Scientist: Which part of the target does this binder cover?

Colleague: A mostly helical face of a DNA-binding MarR family transcriptional regulator from Pseudomonadota. The surface is mixed: acidic patches, greasy patches and several arginines that need a partner. The binder is a small helical protein that lays two helices and a connecting loop across it. Everything here, structures and outcomes alike, comes from computation; no assay stands behind any of it.

Scientist: These are the sequences I have, each numbered from its first residue.

Target: MEKRTRRGEILTELILEIFRVNGEMLDIGNDLTRPHGLTSARWQVMGAVELAGQALTVSQIARRMGLARQGVQRIVNDLEKMELVIAERNLDHKRAPLFSISKAGEKVMAKIDKAQAQWVNRISRTLGEGELEQALQTLRTIRDRSEIHKPE

Starting binder, the first parent sequence: SKSLGDKFFSLMQLNTEVIQNGKLDDKKLKKAAEVLDEEDVKALLKVVEYAKDFLEEEEIKEMRKKLKDLLKKVKKREQ

Folding the sequences together gives this model.
């Protein structure tokens, strides 16, 4: 049986901690977005559209997020009812509307961005810049190597 | 080291089931009760709460119940 090296054990523990941190960040996202009637999931759907820089179908949003299309459709319907996203005609596929962020949605996203900035400024006060930069670089290295050295 | 690998595998599998399947396999939950700690299960519960906007209410209710039962088993084991 193959045993982990010391470095392999530390990397495995780091990956486990990333799962735990992810859970905490989802809770923080719920807190930051609650004043606007949103959740982390709804915020992330809007973020996916915003990051794409173009209108997207529900299927494209779901693919980008790694989520089931049917669930993303539910979120997009809710966001449309809230007037935070708007449907646009899709000349390539008449039955698959394209969605973009509305003007009201842009204002909400800007307010959430401000709240997120305030939150990270608060919690980072006790963290050194060198600590943060080193952690960031290590995480980027892990991501880059994982993309190159996929399991056989 | 063996426990670490089992924990990693168990947590990864359950996280994927929550996000992609909307249900938790009973065999995987039984193994999770042996290897996960309280913080792992709490993290999974947070993922279930995230998923409630894009999964069916009944799926969420069942997964929440199963994970709360798992949390009780893990807490008892850690005593």
């Amino acid at each position: 049986m193959e045993k982990r090296t010391r470095r392999g054990e530390i990397l495995t523990e780091l990956i486990l901690e990333i799962f735990r941190v992810n859970g905490e960040m989802l809770d923080i996202g719920n807190d930051l977005t609650r004043p606007h009637g949103l959740t982390s999931a709804r915020w992330q759907v809007m973020g996916a559209v915003e990051l794409a820089g173009q209108a997207l179908t529900v299927s494209q949003i779901a693919r980008r997020m790694g989520l089931a299309r049917q669930g993303v459709q539910r979120i997009v319907n809710d966001l449309e009812k809230m007037e935070l996203v708007i449907a646009e005609r899709n000349l390539d596929h008449k039955r698959a509307p394209l969605f973009s962020i509305s003007k009201a949605g842009e204002k909400v996203m800007a307010k959430i961005d401000k709240a997120q900035a305030q939150w990270v400024n608060r919690i980072s006060r006790t963290l050194g810049e060198g600590e943060l930069e080193q952690a960031l670089q290590t995480l980027r290295t892990i991501r880059d190597r994982s993309e190159i050295h996929k399991p056989e | 080291s063996k426990s670490l690998g089992d924990k990693f595998f168990s947590l990864m599998q359950l996280n994927t089931e929550v996000i992609q399947n909307g249900k938790l396999d009973d065999k995987k939950l039984k193994k999770a009760a042996e290897v996960l700690d309280e913080e792992d299960v709490k993290a999974l519960l947070k993922v279930v709460e995230y998923a409630k906007d894009f999964l069916e209410e009944e799926e969420i209710k069942e997964m929440r119940k199963k994970l709360k039962d798992l949390l009780k088993k893990v807490k008892k084991r850690e005593q």

The first variant carries two swaps in the binder's third helix, Ala43Asp and Asp53Tyr. What do the old residues do?

Colleague: Ala43 rests against the target's Arg20. Asp53 hydrogen-bonds to the target's Thr39 and also touches Ala41 and Ile75. As for affinity, the variant is predicted to lose a great deal of it, so the parent sequence stays. The model no longer settles on a placement, so there are no new contacts to read. One possible reason is that a bulky aromatic replaces a small acid at 53, but the two swaps aren't separated.

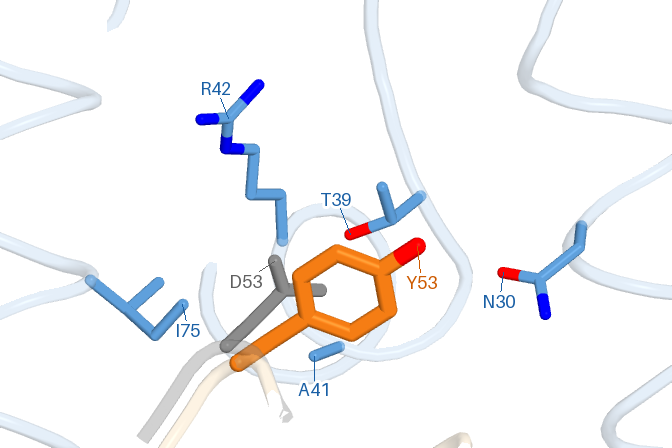
Asp53Tyr in close-up, with the old side chain in gray, the new one in orange and the target's residues, including Thr39, Ala41 and Ile75, in blue. Throughout, dashed lines are the polar contacts of just the one model drawn; the description keeps to bonds found in a majority of the models.

Scientist: Next, Asp40Asn with Ala43Pro, again on the third helix. Stronger, weaker or no change?

Colleague: Asp40 forms a salt bridge with the target's Arg20, and Ala43 lies against the same arginine. Weaker binder, by prediction, and the parent sequence is kept. Asn40 hardly meets Arg20, while Pro43 touches both Phe19 and Arg20. Over on the first helix, Lys7 and Phe8 lose their contact with the target's Leu16. A neutral asparagine can't replace the acid's charge pairing, which may be part of the cost; the proline could equally be to blame.

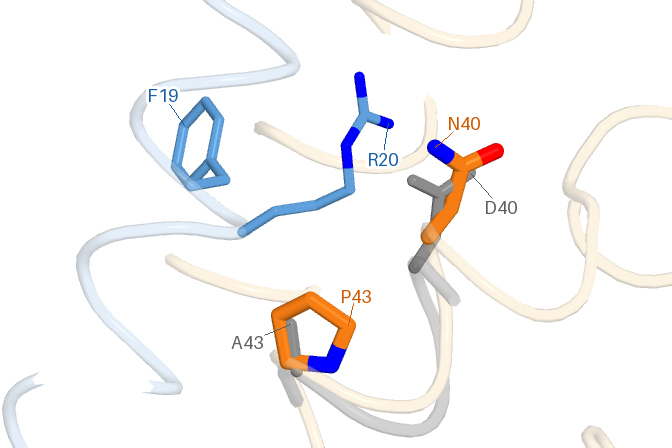
Asp40Asn and Ala43Pro beside the target's Phe19 and Arg20.

Scientist: Lys7Arg, alone, on the first helix. Is it predicted to bind more strongly?

Colleague: Lys7 lies along the target's Leu16, with its positive charge uncomfortably near Arg20. The variant appears comparable in the predictions, so the parent sequence doesn't change. Arg7 keeps the Leu16 contact and the same awkward neighbor. That fits a swap of one long, positively charged side chain for another.

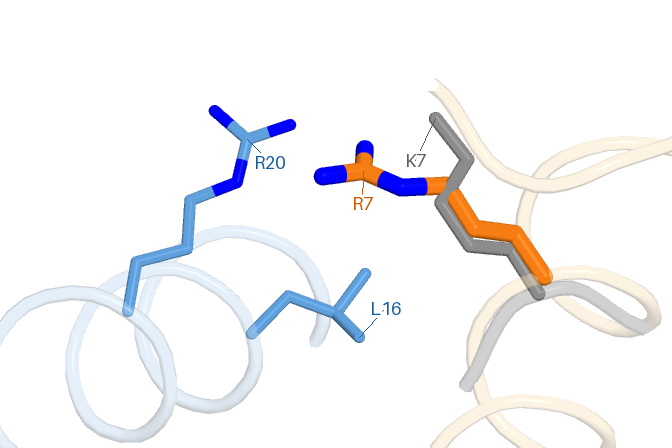
Lys7Arg beside the target's Leu16 and Arg20.

Scientist: Then four swaps at once: Leu4Phe, Lys7Arg, Asp40Thr and Leu55Ile. Does affinity go up or down?

Colleague: Leu4, near the start of the first helix, covers the target's Glu9, Thr12 and Glu13. Lys7 and Asp40 are as before, and Leu55, in a loop, only grazes Arg74. Affinity is predicted to go down, and the parent sequence holds. Phe4 shifts toward Arg4 and gives up Glu13, Arg7 now forms a salt bridge with Glu13, and Ile55 makes a backbone hydrogen bond to Arg74. Thr40 has only a hydrogen bond to Arg20 where there was a salt bridge, a plausible loss. Since Lys7Arg alone is neutral, suspicion falls on the other three, without singling one out.

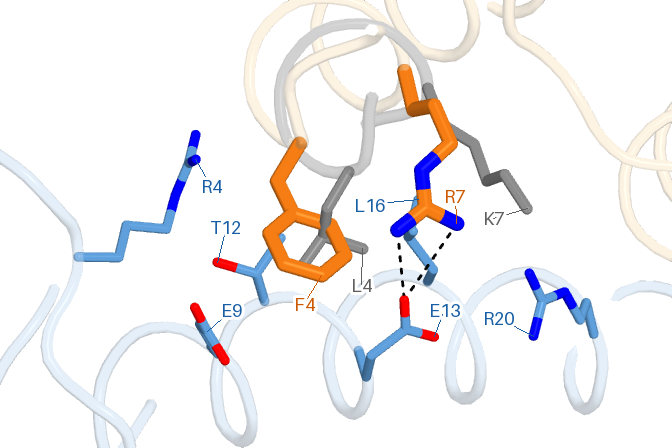
Leu4Phe and Lys7Arg beside the target's Arg4, Glu9, Thr12, Glu13, Leu16 and Arg20.

Scientist: What about Asp40Glu with Leu55Asn?

Colleague: The starting points are the same: Asp40 paired with the target's Arg20, Leu55 at the edge near Arg74. I'd sort this one under no change, as predicted, and the parent sequence remains. Glu40 keeps the salt bridge, and Asn55 gains a backbone hydrogen bond to Arg74. Against that, Asp37 loses its own salt bridge with Arg20, and Ala43 its contact there. Glutamate carries the same charge as aspartate, which probably explains why position 40 tolerates it.

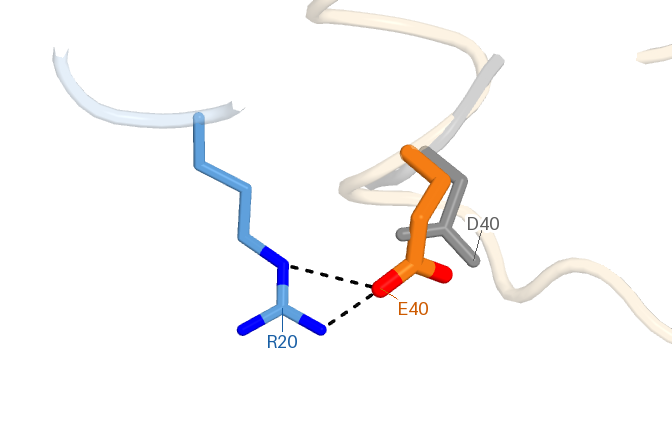
Asp40Glu beside the target's Arg20.

Scientist: Now a single swap on the third helix, Phe54Met. Does it appear to bind more strongly?

Colleague: Phe54 fills a greasy patch made by the target's Ala41, Leu67, Gly71 and Ile75. Yes, the prediction is stronger binding, and Phe54Met joins the parent sequence. Oddly, Met54 is listed against Gly71 and Ile75 only, and the neighboring Asp53 loses Ala41. The contacts don't explain the gain, but no other swap shares the credit.

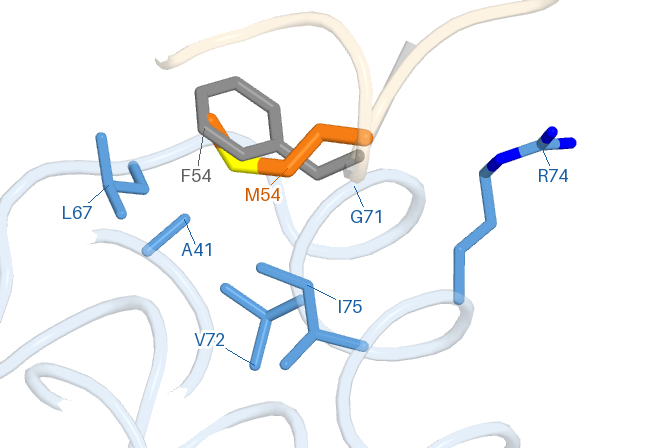
Phe54Met beside the target's Ala41, Leu67, Gly71, Val72, Arg74 and Ile75.

Scientist: On that new parent: Lys2Glu, Lys7Arg, Tyr50Phe and Leu55Trp. Gain or loss?

Colleague: Lys2 has no steady contact, and Lys7 is still on Leu16. Tyr50, on the third helix, touches the target's Leu26, Ser40, Ala41 and Gln44, with a hydrogen bond to Gln44. Leu55 offers a backbone hydrogen bond to Arg74. The variant is predicted to gain affinity, so all four swaps carry forward. Phe50 gives up the Gln44 hydrogen bond but adds Leu67, and Trp55 reaches Ala68 and Gln70 while keeping its backbone bond. The first helix also engages the target's loop: Ile19 meets Leu67 and bonds backbone to backbone with Ala68, and Gln20's side chain bonds to the backbone of Gly66. The larger aromatic surface at 55 is a likely contributor, though the swaps came together.

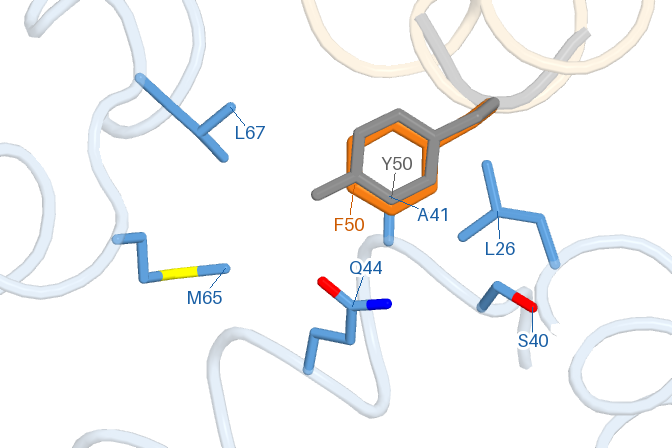
Tyr50Phe beside the target's Leu26, Ser40, Ala41, Gln44, Met65 and Leu67.

Scientist: Four more on top of that: Gly5Trp, Ile19Phe, Gln20His and Phe50Leu. Which bin?

Colleague: Gly5 only brushes the target's Arg4. Ile19, Gln20 and Phe50 hold the loop and pocket contacts just described. Weaker binder, by a large predicted margin, and the parent sequence stands. The model finds no placement it trusts, so the contacts can't say which swap does the damage. Losing the aromatic ring at 50 is one candidate; the added bulk at 5 and 19 is another.

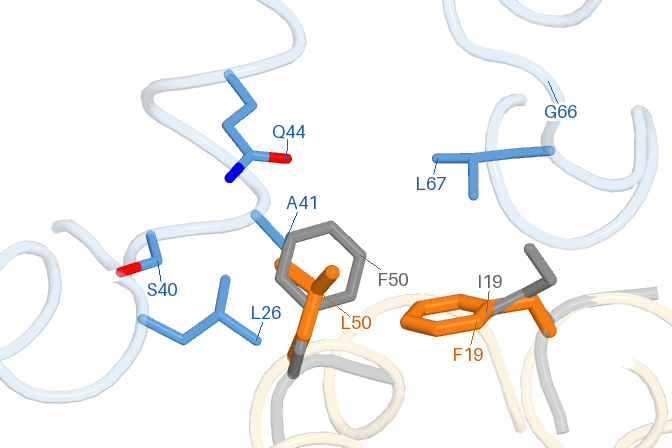
Ile19Phe and Phe50Leu beside the target's Leu26, Ser40, Ala41, Gln44, Gly66 and Leu67.

Scientist: Leu11Val and Asn21Glu, both on the first helix. Stronger or not?

Colleague: Leu11 sits against the target's Phe19, and Asn21 has no steady contact. Yes, this variant is expected to bind more strongly, and both swaps enter the parent sequence. Val11 now touches Leu16 as well as Phe19, while Glu21 still meets nothing steadily. The smaller greasy side chain may simply fit better there, but Glu21's share is unknown.

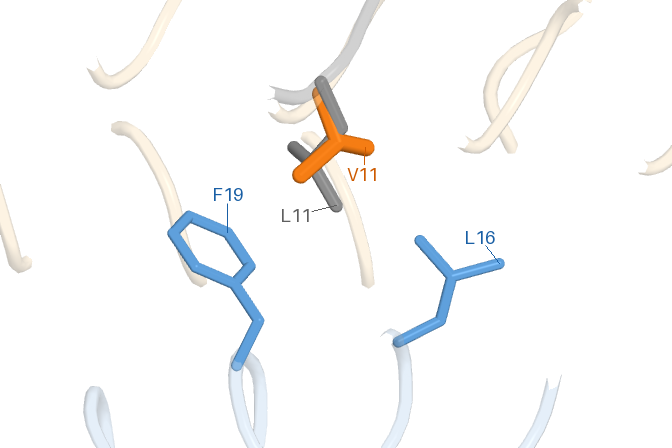
Leu11Val beside the target's Leu16 and Phe19.

Scientist: Asp53Lys with Trp55Asp. Where does affinity go?

Colleague: In this parent, Asp53 bonds to the target's Thr39, touches Ala41 and Ile75, and forms a salt bridge with Arg42, despite having Asp78 nearby. Trp55 covers Ala68 and Gln70. The prediction is a large loss of affinity, so neither swap is kept. Again the model can't settle the complex, and no new contacts can be trusted. Lysine would bring a positive charge to Arg42, a reasonable suspect, but the lost tryptophan could matter as much.

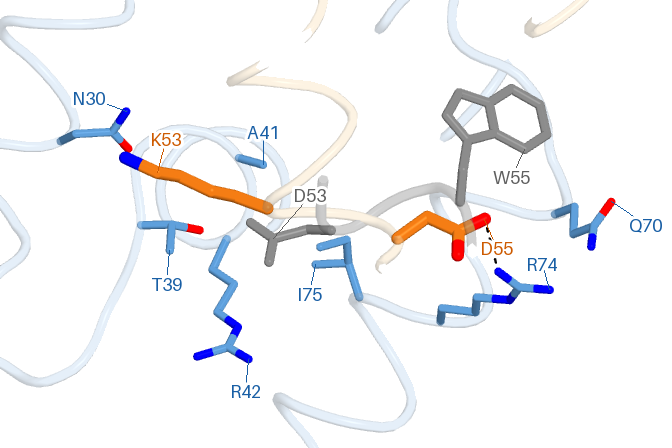
Asp53Lys and Trp55Asp beside the target's Asn30, Thr39, Ala41, Arg42, Gln70, Arg74 and Ile75.

Scientist: Asp37Glu in the loop, plus Glu49Asp on the third helix?

Colleague: Asp37 forms a salt bridge with the target's Arg20; Glu49 has no steady contact. I'd put it in the stronger bin, as computed, and both swaps are carried forward. Glu37 keeps the salt bridge. Asp49 gains a hydrogen bond to Asn30, though its negative charge lies near the target's Asp27. That new bond may help, but the pair was not split.

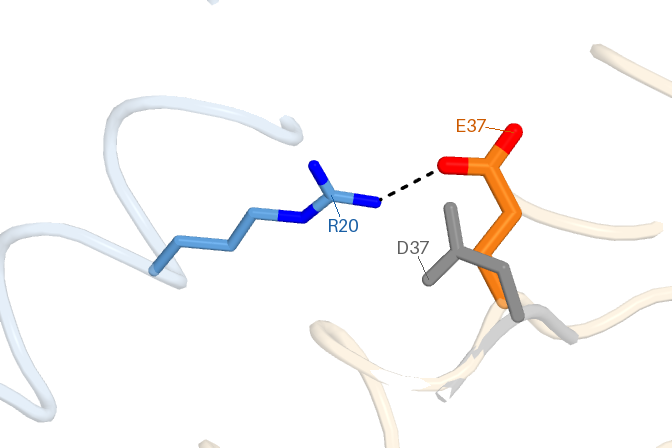
Asp37Glu beside the target's Arg20.

Scientist: Suppose four positions go back to their starting residues: Arg7Lys, Val11Leu, Asp49Glu and Phe50Tyr. Is that predicted to be stronger?

Colleague: Arg7 lies on Leu16, Val11 on Leu16 and Phe19, Asp49 bonds to Asn30, and Phe50 fills its pocket from Leu26 to Leu67. No, binding is predicted to be weaker, and the parent sequence is unchanged. Leu11 loses Leu16 and Glu49 loses Asn30. Tyr50 recovers its hydrogen bond to Gln44 and keeps its other contacts, yet that doesn't rescue the variant. The lost contacts at 11 and 49 are the plainest explanation, with no way to divide the blame.

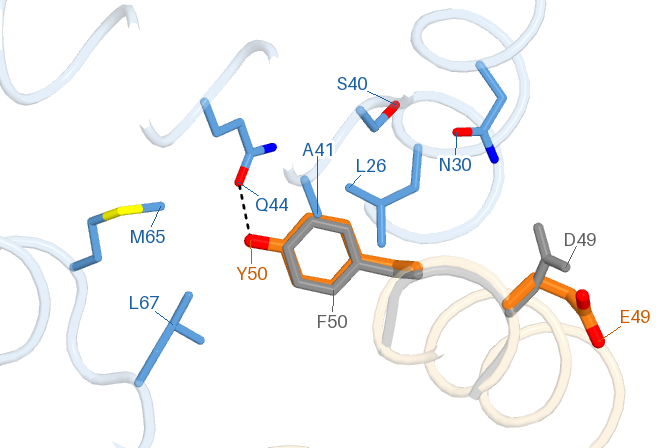
Asp49Glu and Phe50Tyr beside the target's Leu26, Asn30, Ser40, Ala41, Gln44, Met65 and Leu67.

Scientist: Phe8Lys, Glu39Ile, Leu44His and Trp55Tyr together. Gain, loss or neither?

Colleague: Phe8 lies against the target's Thr12, Ile15 and Leu16, Glu39 against Arg20, Leu44 against Phe19, and Trp55 against Ala68 and Gln70. A large loss is predicted, and the parent sequence holds. Lys8, Ile39 and His44 still touch the same residues, while Tyr55 drops Ala68 and Gln70 for a backbone bond to Arg74. The contacts barely account for so big a drop. A charged lysine against greasy Ile15 and Leu16 is a fair suspicion, no more.

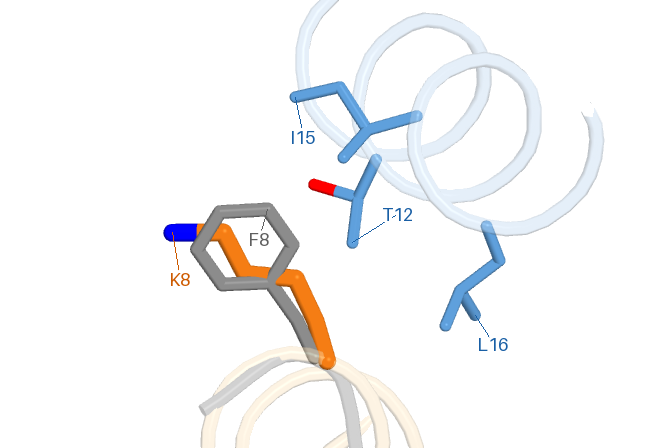
Phe8Lys beside the target's Thr12, Ile15 and Leu16.

Scientist: Leu4Arg, Asn15Arg, Val47Ile and Glu56Asp. Which bin?

Colleague: Leu4 covers Glu9, Thr12 and Glu13; Asn15 and Val47 touch Phe19; Glu56, in a loop, pairs with Arg74. Weaker, according to the predictions, so nothing is carried over. Arg4 gains a salt bridge with Glu9, and Asp56 keeps the one with Arg74. But Ile47, along with the unchanged Ala43 and Leu44, loses Phe19. Thinner cover over that greasy ring may outweigh the new charge pair.

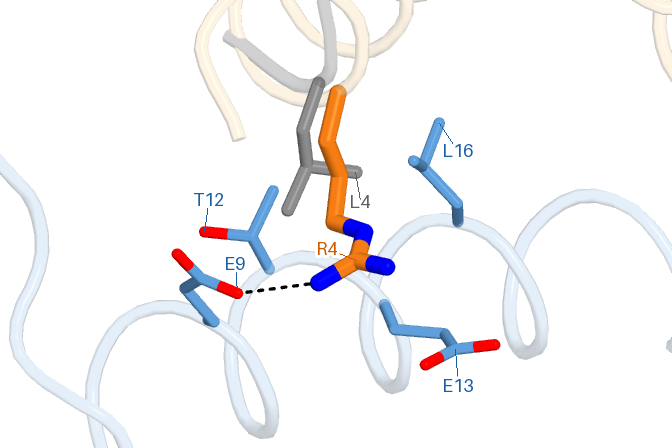
Leu4Arg beside the target's Glu9, Thr12, Glu13 and Leu16.

Scientist: Leu4Arg again, now with Phe8Tyr, Glu39Tyr and Glu56Gln. Stronger this time?

Colleague: The old residues play the roles I've just given. No, it appears weaker in the modelling, and the parent sequence stays. Arg4 pairs with both Glu9 and Glu13, and Tyr39 remains on Arg20. Tyr8 loses Thr12, and Gln56 scarcely meets Arg74. A neutral glutamine can't form the old salt bridge, which may contribute.

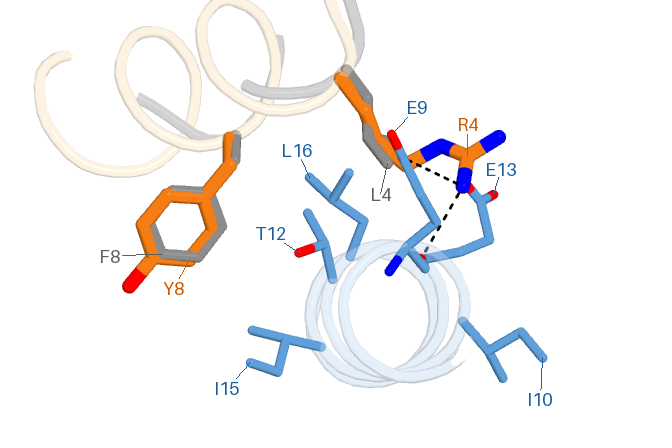
Leu4Arg and Phe8Tyr beside the target's Glu9, Ile10, Thr12, Glu13, Ile15 and Leu16.

Scientist: And Leu44Ile with Asp53Ser?

Colleague: Leu44 touches Phe19, and Asp53 holds Thr39 and Arg42 along with Ala41 and Ile75. Affinity is predicted to fall, and the parent sequence is kept. Ile44 has no steady contact, and Ser53 retains only Ile75. Serine has no charge to offer Arg42, a likely part of the loss, though Ile44 may share it.

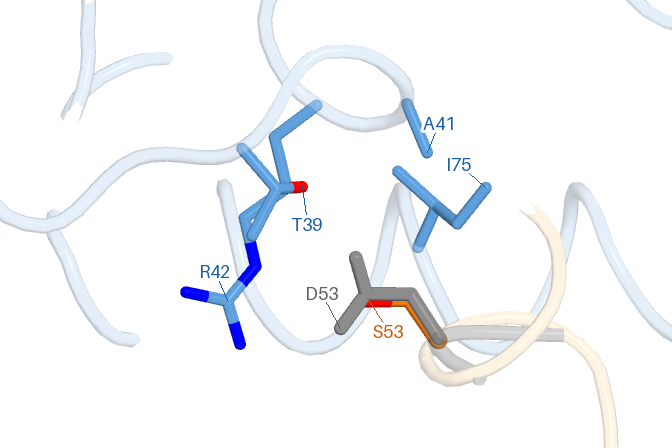
Asp53Ser beside the target's Thr39, Ala41, Arg42 and Ile75.

Scientist: So which sequence comes out best overall?

Colleague: The parent sequence as it stood after Asp37Glu and Glu49Asp. It is predicted to be far better than the starting binder.

Best design: SESLGDRFFSVMQLNTEVIQEGKLDDKKLKKAAEVLEEEDVKALLKVVDFAKDMWEEEEIKEMRKKLKDLLKKVKKREQ

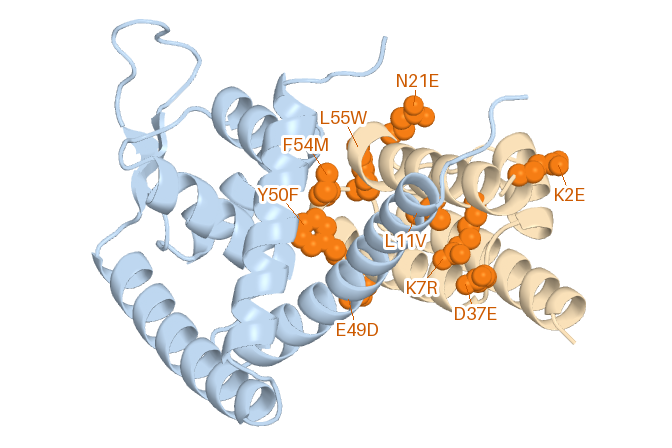
The whole final complex, target in pale blue and binder in pale orange, with the side chains that differ from the start as orange spheres.

Scientist: What does this target want from a binder, then?

Colleague: The predictions favor matching its mixed surface patch by patch. Arg20 wants acids: Asp or Glu serves at 40, and Glu works at 37, while the neutral swaps at 40 sit in weaker variants. Asp53 suits Thr39 and Arg42; Tyr, Lys and Ser there all come out weaker, though always in company. Glu56 pairs with Arg74, and Lys46, never varied, answers the acidic Glu24 and Asp27.

The greasy patches want greasy side chains of the right size: Leu at 4, Phe at 8, Val at 11, Leu at 44, Phe at 50 and Trp at 55. Met at 54 has the firmest support, because it was tested alone. Position 7 takes Lys or Arg.

What to avoid is removing an acid that faces an arginine, or putting charge into a greasy contact. Nor does a new salt bridge guarantee a gain: both Leu4Arg variants have one and are still predicted weaker. Most of these swaps traveled in groups, so treat each lesson as a lead to test singly.